Editing a nanobody against the gliding motility lipoprotein GldH

Target, GldH or a domain of it: MHDEPWPIPCFFYLDPYLCKKFRLKKGILNYISFFVLLTSYLVLPSCGTVDVFEKNATIPKQVWKSSFKPEITFTIAPNDTARYNIFIVIRHTDAYRYKNIWLNVQTESPGGVVNNQPLNLQLATDNKGWLGSGMDDIFEHRILITNPHDPQRLSPGVYRFKLENIMREDPLKHVMNVGIRLEKAP

Starting nanobody: QVQLVESGGGLVQAGGSLRLSCAASESFLSGTNNGWFRQAPGPEREFVATIERSDGDPYYRNSVKGRFTISRDNAKNTVYLQMNNMKPEDTAVYYCAAFRDTPSPIFLSQFYWGQGTQVTVSS

Predicted structure:
């Protein structure tokens, strides 16, 4: 669906600058209709071709105790043949005191296999500051934790992600939300 | 090729202590994050402790905080896991690992692993 080219009227005939010029002389109503159609077309591609599933947990009072291990569950449908990219989502205030965050991600797969993986997630650099998207004093990071060149097919069933803060500061201040985001790979 | 070799495993009584060592064939350990993982009978491979490549800052699974200490001796190219006040649930094969910073594959495919050393805690 994404990237489906719309045949721009400027090509149908022959003259890439033609159609807009003489339509403009005809009146503002035609221009408004063309603009509305164009904006509607742009909105359609904004949906993209990738199914996205994101779930976030709120950290109470923005103080993340290491004993608080939010669990995030996704269900993969029996007929789902897609491969997935998996992201950790972190939202924090600008008062967060570290350039990174260490988490243990426990993943329980259908069939009962449990993996634990410590991750060192970079949130800032000295020369760029916060690496995520920010508004006011809130920053969000969507950090890919799977190999983008080898996205994984997920077996049907329930996946449970348990997120454990393993930073030395306990409780860890200024973290608002933590989550898991699944995107179907193209 | 870099090899990681664990030693120091064995049998210990509950409440006892044991020190694991992980030696590398090269100075590889100082350039990577280093860690200890364990696998008991069953499906879970469990993160235990990691030490950060740059500062040597340690990070622990909550169930072992205050009991276990990871350390690194760069001159000996060796990582240690001091395990105190051991419990029967600490019984597992312990693996040394070396890994780079994120992003990394979630399923452990880009870790360098040792062969493992058995630790058994008797009640």
């Amino acid at each position: 669906m994404h990237d489906e080219p719309w045949p721009i009227p400027c090509f149908f005939y022959l003259d890439p600058y033609l159609c807009k010029k003489f339509r403009l002389k005809k009146g503002i109503l035609n221009y408004i209709s063309f603009f509305v159609l164009l904006t509607s077309y742009l909105v359609l591609p904004s949906c993209g071709t990738v199914d996205v599933f994101e779930k976030n947990a709120t950290i109470p009072k923005q103080v993340w105790k290491s004993s608080f291990k939010p669990e995030i569950t996704f269900t993969i449908a029996p007929n789902d043949t897609a491969r997935y990219n998996i992201f950790i989502v972190i939202r924090h205030t600008d008062a967060y005191r570290y350039k990174n965050i260490w988490l243990n991600v426990q993943t329980e797969s259908p069939g009962g296999v449990v993996n634990n993986q410590p991750l060192n997630l970079q949130l800032a650099t000295d020369n760029k500051g916060w690496l995520g998207s920010g508004m006011d004093d809130i920053f969000e990071h969507r950090i890919l934790i799977t190999n983008p060149h080898d996205p994984q097919r997920l077996s049907p069933g329930v996946y449970r992600f348990k997120l454990e803060n393993i930073m030395r500061e306990d409780p860890l201040k200024h973290v608002m939300n933590v989550g898991i985001r699944l995107e179907k790979a193209p | 090729q870099v090899q990681l070799v664990e030693s120091g495993g064995g049998l210990v009584q509950a409440g006892g202590s044991l020190r694991l060592s992980c030696a590398a064939s090269e100075s590889f350990l100082s350039g990577t994050n280093n860690g200890w993982f364990r696998q008991a009978p069953g499906p879970e491979r469990e993160f235990v402790a990691t030490i950060e490549r740059s500062d040597g800052d340690p990070y622990y699974r909550n169930s072992v905080k205050g009991r276990f200490t990871i350390s690194r001796d760069n001159a000996k190219n060796t990582v240690y896991l001091q395990m105190n006040n051991m419990k029967p649930e600490d019984t597992a094969v312990y693996y040394c690992a070396a890994f780079r910073d994120t992003p990394s594959p979630i399923f452990l495919s880009q870790f360098y692993w040792g062969q493992g050393t058995q630790v058994t805690v008797s009640s």

The site runs across target strands carrying W102, N116, Q117 and P118 and onto loops carrying I166, M167 and R168. The nanobody meets it with its framework and its three binding loops, CDR1 to CDR3. Numbering is sequential along each chain rather than by an antibody scheme, and residues belong to the nanobody unless called the target's.

Every structure and outcome here is computed, and however reasonable, none is a measurement. Each mutant is built on and compared with the baseline, the best design up to that point.

1. Problem: In CDR2, E52 grazes target N100, W102 and N120, while S54 has no lasting contact. What does E52D/S54D do? Solution: The mutant ranks better and becomes the baseline. D52 lies against target W102 and hydrogen-bonds to target N120, while D54 stays free. The shorter acid probably places its carboxylate more suitably, though this pair alone cannot assign the credit.

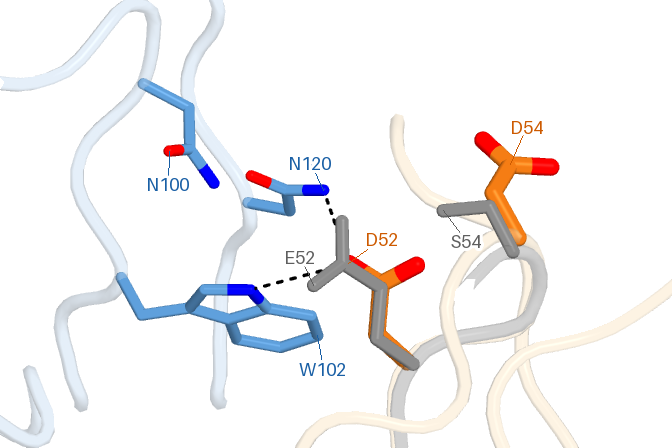
E52D/S54D with target N100, W102 and N120; in close-ups, old side chains are gray, new ones orange and target residues blue. The close-ups each come from a single predicted structure, whose polar contacts are dashed; some don't hold up in repeat predictions, and the text doesn't count them.

2. Problem: D52 engages target W102 and N120, and P103 in CDR3 brushes target I145. How does D52F/P103T fare? Solution: It underperforms badly in silico, with no reliable binding pose. Phenylalanine cannot keep the side-chain hydrogen bond, and threonine may loosen the loop; either could be responsible.

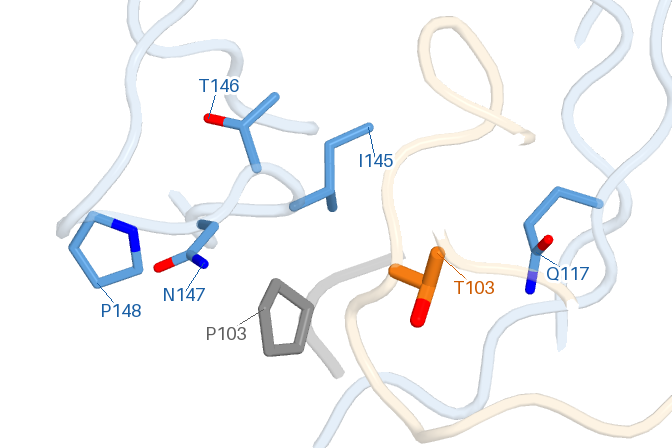
P103T with target Q117, I145, T146, N147 and P148.

3. Problem: D52Y/P58A replaces the same aspartate and a CDR2 proline lightly touching target R168. What follows? Solution: The calculation strongly disfavors it and cannot place it with confidence. Tyrosine can hydrogen-bond, but its hydroxyl may reach too far for target N120. Losing the proline may also matter.

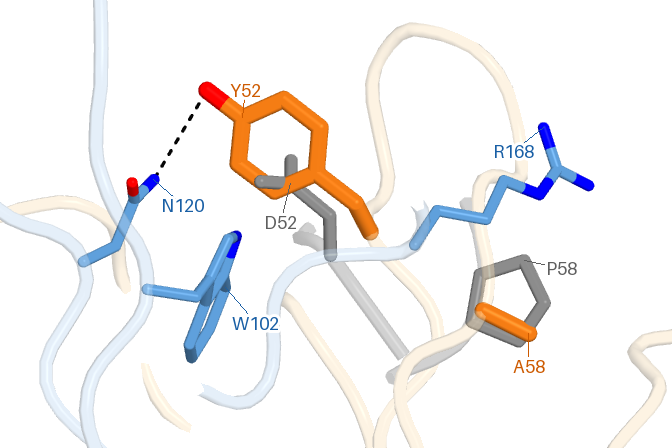
D52Y/P58A with target W102, N120 and R168.

4. Problem: P58 skims target R168, and F111 in CDR3 rests on target Q117. What comes of P58F/F111Y? Solution: The mutant ranks far worse, and its pose is uncertain. A large ring at 58 could disturb CDR2, or the hydroxyl at 111 could crowd the interface.

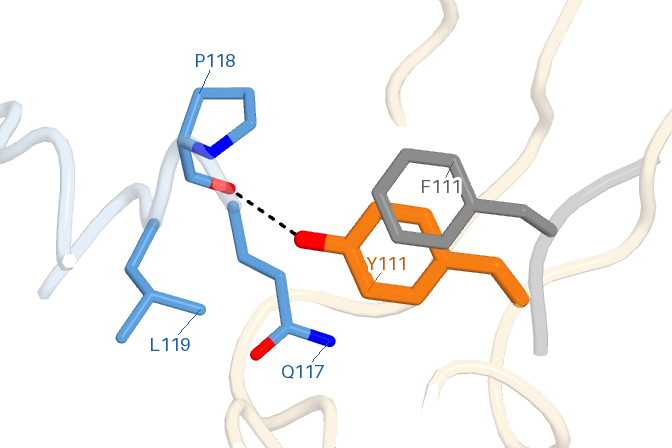
F111Y with target Q117, P118 and L119.

5. Problem: In CDR3, F99 lies against target W102 and P118, while F107 only grazes target N115 and Q152. How does F99V/F107L compare? Solution: It is far inferior by the score and has no dependable pose. Valine probably cannot span both target rings, although the edit at 107 may share the blame.

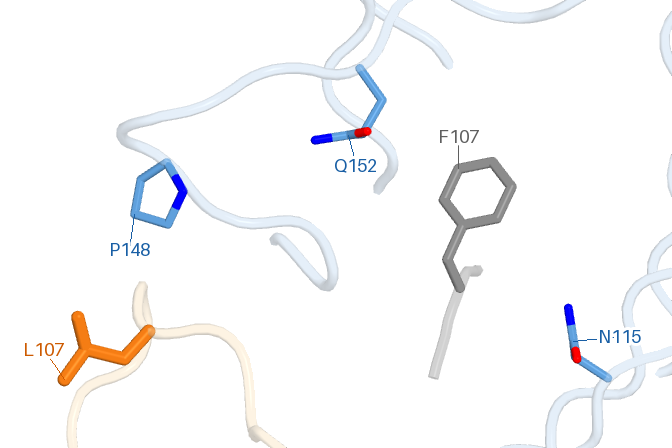
F107L, with the mutant laid onto the baseline's pose, beside target N115, P148 and Q152.

6. Problem: N33 in CDR1 touches target W102, and F111 meets target Q117. What is the effect of N33D/F111L? Solution: Binding is predicted to be much worse, and no convincing pose emerges. Burying another charge against the tryptophan may be costly, as may losing the flat ring at 111.

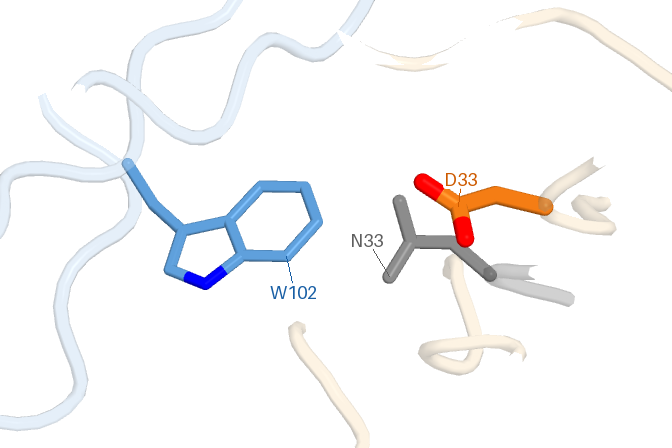
N33D with target W102.

7. Problem: D52 contacts target W102 and N120. What happens with D52E, which restores the starting glutamate but keeps D54? Solution: The mutant ranks far worse, without a trustworthy pose. The charge is unchanged, so one extra methylene seems enough to spoil the fit. This supports a real contribution from D52 in the first mutant.

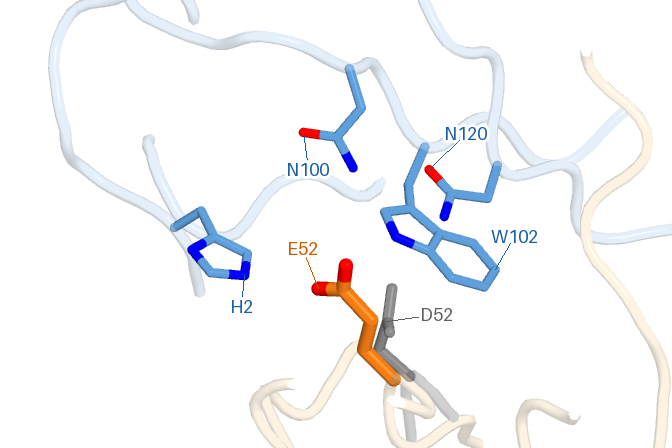
D52E with target H2, N100, W102 and N120.

8. Problem: D57 in CDR2 lies against target R168 and forms a salt bridge with it. How does D57E do? Solution: It underperforms in silico, and its placement is doubtful. Glutamate could still pair with arginine, so charge alone does not seem to decide the outcome; no contacts are available to explain it.

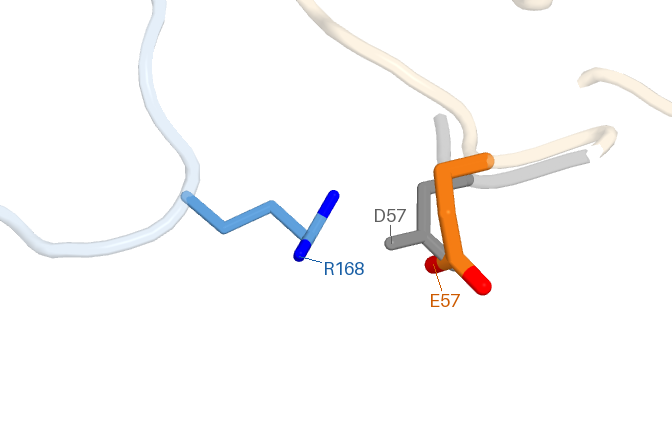
D57E with target R168.

9. Problem: D52I puts a branched hydrocarbon where aspartate meets target W102 and N120. What is the result? Solution: The calculation disfavors it heavily and finds no secure pose. Isoleucine could cover a tryptophan but cannot hydrogen-bond through its side chain, suggesting that this spot needs a precisely placed polar group.

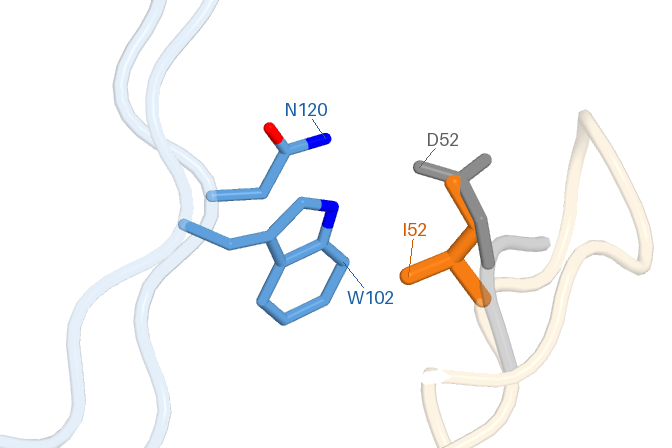
D52I with target W102 and N120.

10. Problem: D52 bonds to target N120, and D101 in CDR3 brushes target L119 and N120. Where does D52N/D101S rank? Solution: It ranks far worse, with an unresolved pose. Asparagine keeps aspartate's size, so the carboxylate itself may matter, but with both acids removed neither can be singled out.

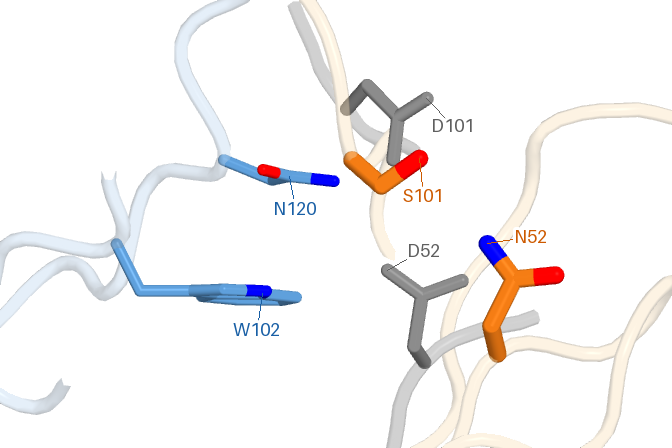
D52N/D101S with target W102 and N120.

11. Problem: D57 is salt-bridged to target R168, and R100 in CDR3 has no persistent contact. What does D57Y/R100P bring? Solution: The mutant outperforms the baseline in silico and replaces it. Y57 lies against target R168 without a salt bridge, and P100 stays clear of the target. D52 gains a hydrogen bond to target N100, while framework contacts reshuffle. An aromatic ring can suit arginine's flat end, and proline may stiffen CDR3; either could explain the gain.

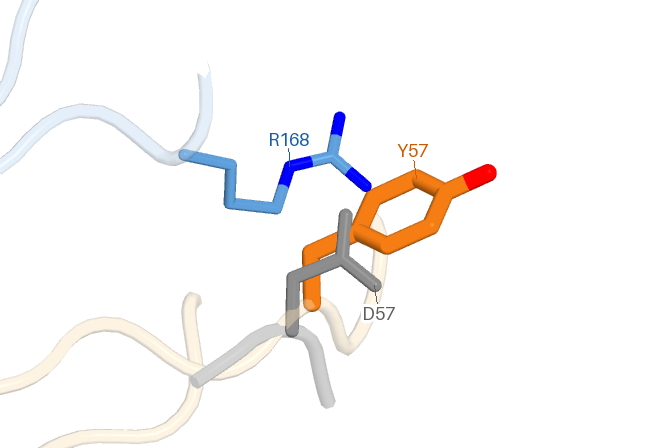
D57Y with target R168.

12. Problem: N33 sits against target W102, and S104 in CDR3 has a backbone hydrogen bond with target Q117. How does N33R/S104K fare? Solution: It is predicted to bind much worse and cannot be reliably positioned. Both replacements are long and positively charged, and may not fit where small neutral residues sat.

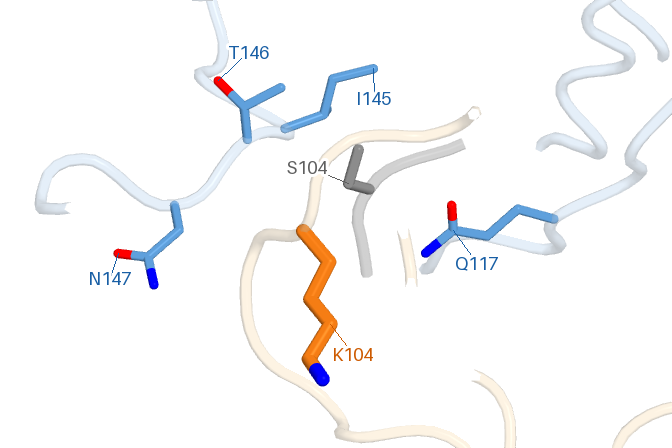
S104K with target Q117, I145, T146 and N147.

13. Problem: T50 in CDR2 touches target W102. D101 now lies against target N120, with hydrogen bonds that include one between backbones. What comes of T50I/D101L? Solution: The score rates it far inferior, and no firm pose appears. Leucine gives up polar side-chain bonding, while isoleucine may crowd the tryptophan; their effects cannot be separated.

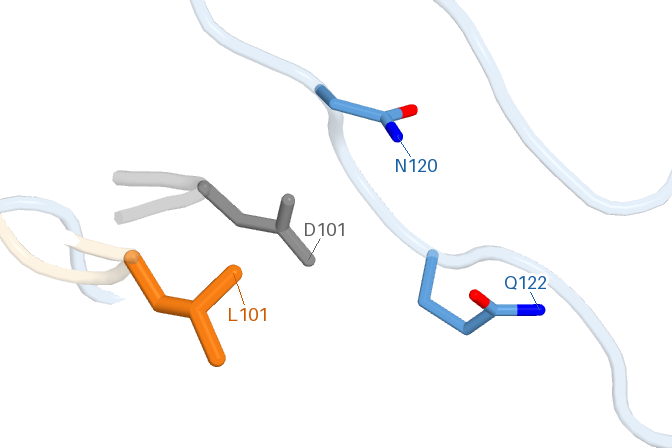
D101L with target N120 and Q122.

14. Problem: Y57 rests on target R168. What does Y57G change? Solution: The mutant ranks worse. G57 hardly reaches the arginine, though the backbone of P58 gains a hydrogen bond to it. The bonds from D52 to target N100 and from S104 to target Q117 disappear. Tyrosine thus seems to contribute, through packing or by keeping CDR2 less flexible than glycine does.

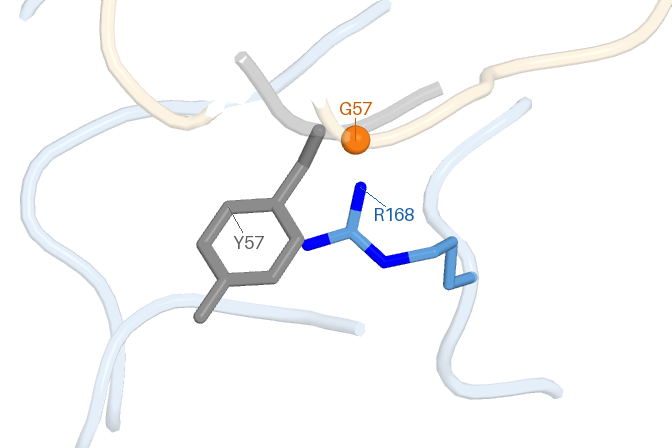
Y57G with target R168.

15. Problem: Y59 in CDR2 contacts target W102 and M167, and F111 contacts target Q117. How does Y59R/F111Y compare? Solution: It is strongly disfavored by the calculation, with no credible pose. Arginine probably suits this hydrophobic patch near target R168 poorly. However, F111Y also appeared in mutant 4 and could be the cause in both.

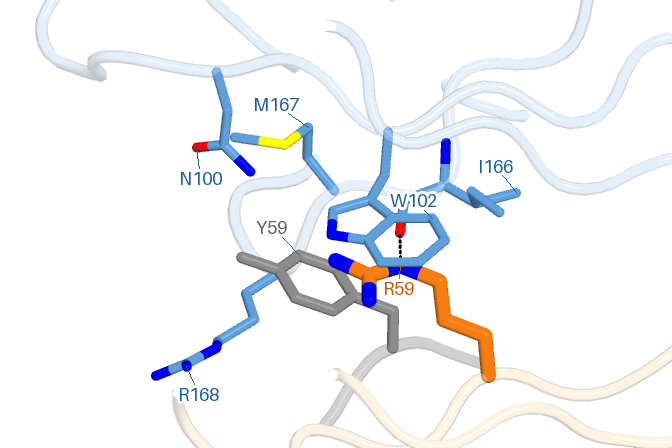
Y59R with target N100, W102, I166, M167 and R168.

16. Problem: Y57 lies on target R168, and D101 hydrogen-bonds to target N120. What is the effect of Y57E/D101G? Solution: The mutant underperforms by a wide margin in silico. E57 forms a salt bridge with target R168, but G101 loses steady contact, D52 loses its bond to target N100, and framework contacts shift. The salt bridge apparently cannot offset the loss of the ring, the aspartate or both.

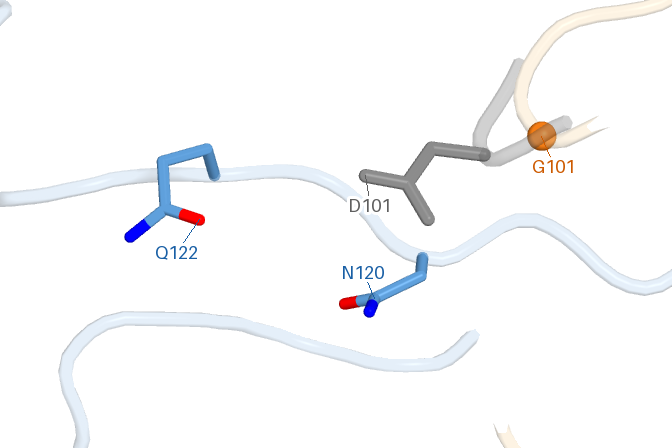
D101G with target N120 and Q122.

17. Problem: P105 in CDR3 nestles against target V105 and I145, with a backbone hydrogen bond to target N115. What does P105Y do? Solution: It is predicted to bind better and becomes the baseline. Y105 lies against target Q152 and has a backbone hydrogen bond with target Q117. Framework E44 and R45 gain bonds to target Q106 and N116, while R61 loses its salt bridge to target E164 and D52 its bond to target N100. Removing proline's constraint probably lets CDR3 settle differently, with the ring adding contact surface.

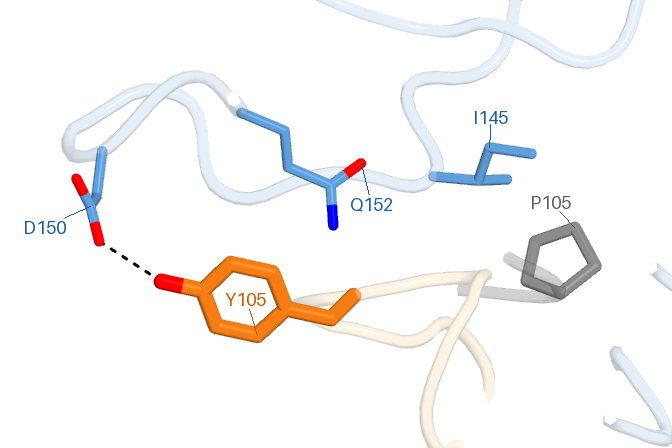
P105Y, with the old binder laid onto the new pose, beside target I145, D150 and Q152.

18. Problem: F107 now sits among target I86, T107, Q152, L154, Y159 and F161. What happens with F107S? Solution: The mutant ranks far worse. S107 makes no lasting contact, and although R61 regains its salt bridge to target E164, framework K65 loses one to target D170. A small polar side chain presumably leaves this largely hydrophobic pocket unfilled.

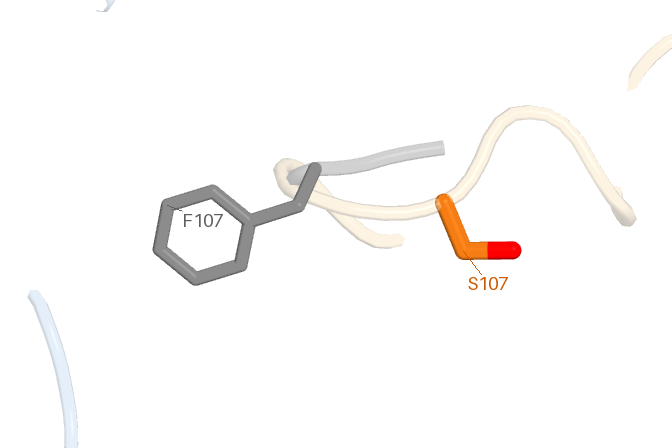
F107S, with the old binder laid onto the new pose and no target residue near enough to draw.

The best design overall is mutant 17, carrying E52D/S54D/D57Y/R100P/P105Y. It ranks far better than the start, and its interface is predicted with confidence.

Final nanobody: QVQLVESGGGLVQAGGSLRLSCAASESFLSGTNNGWFRQAPGPEREFVATIDRDDGYPYYRNSVKGRFTISRDNAKNTVYLQMNNMKPEDTAVYYCAAFPDTPSYIFLSQFYWGQGTQVTVSS

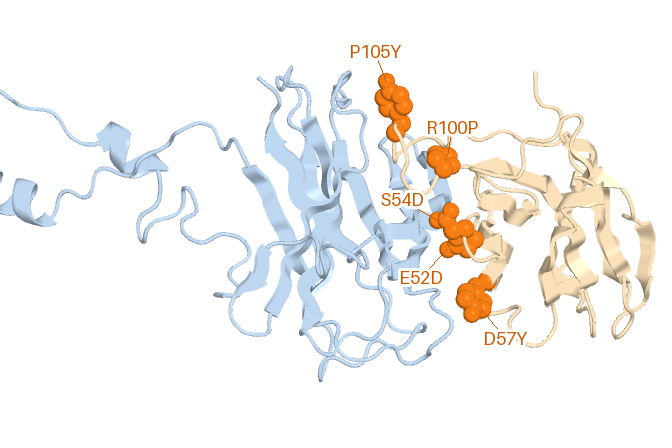
The whole final complex, with the target pale blue, the binder pale orange and side chains that differ from the start as orange spheres.

What, then, does this target want? The predictions favor enclosing target W102 with compact N33, T50 and D52 and aromatic Y59 and F99. The clearest preference is aspartate at 52, bonding to target W102 and N120; longer and hydrophobic replacements rank far worse. D101 also holds target N120, though it was only edited alongside other positions, as were 33, 50, 59 and 99.

In CDR3, the predictions favor tyrosine over proline at 105 and a large hydrophobic ring at 107, in the pocket lined by target I86, L154, Y159 and F161. I106 packs nearby, and F111 covers target Q117 and P118. Framework F37 and F47 also meet target P118, while E44 and R45 bond to target N116, but these positions and 106 went untested. At 57, tyrosine is favored over glycine, although it makes no steady contact in the final model, and a salt bridge to target R168 appears dispensable.

The calculations argue against shrinking the ring at 107 and, less certainly, against adding bulk or charge around target W102, stripping polarity from 101 or altering F111.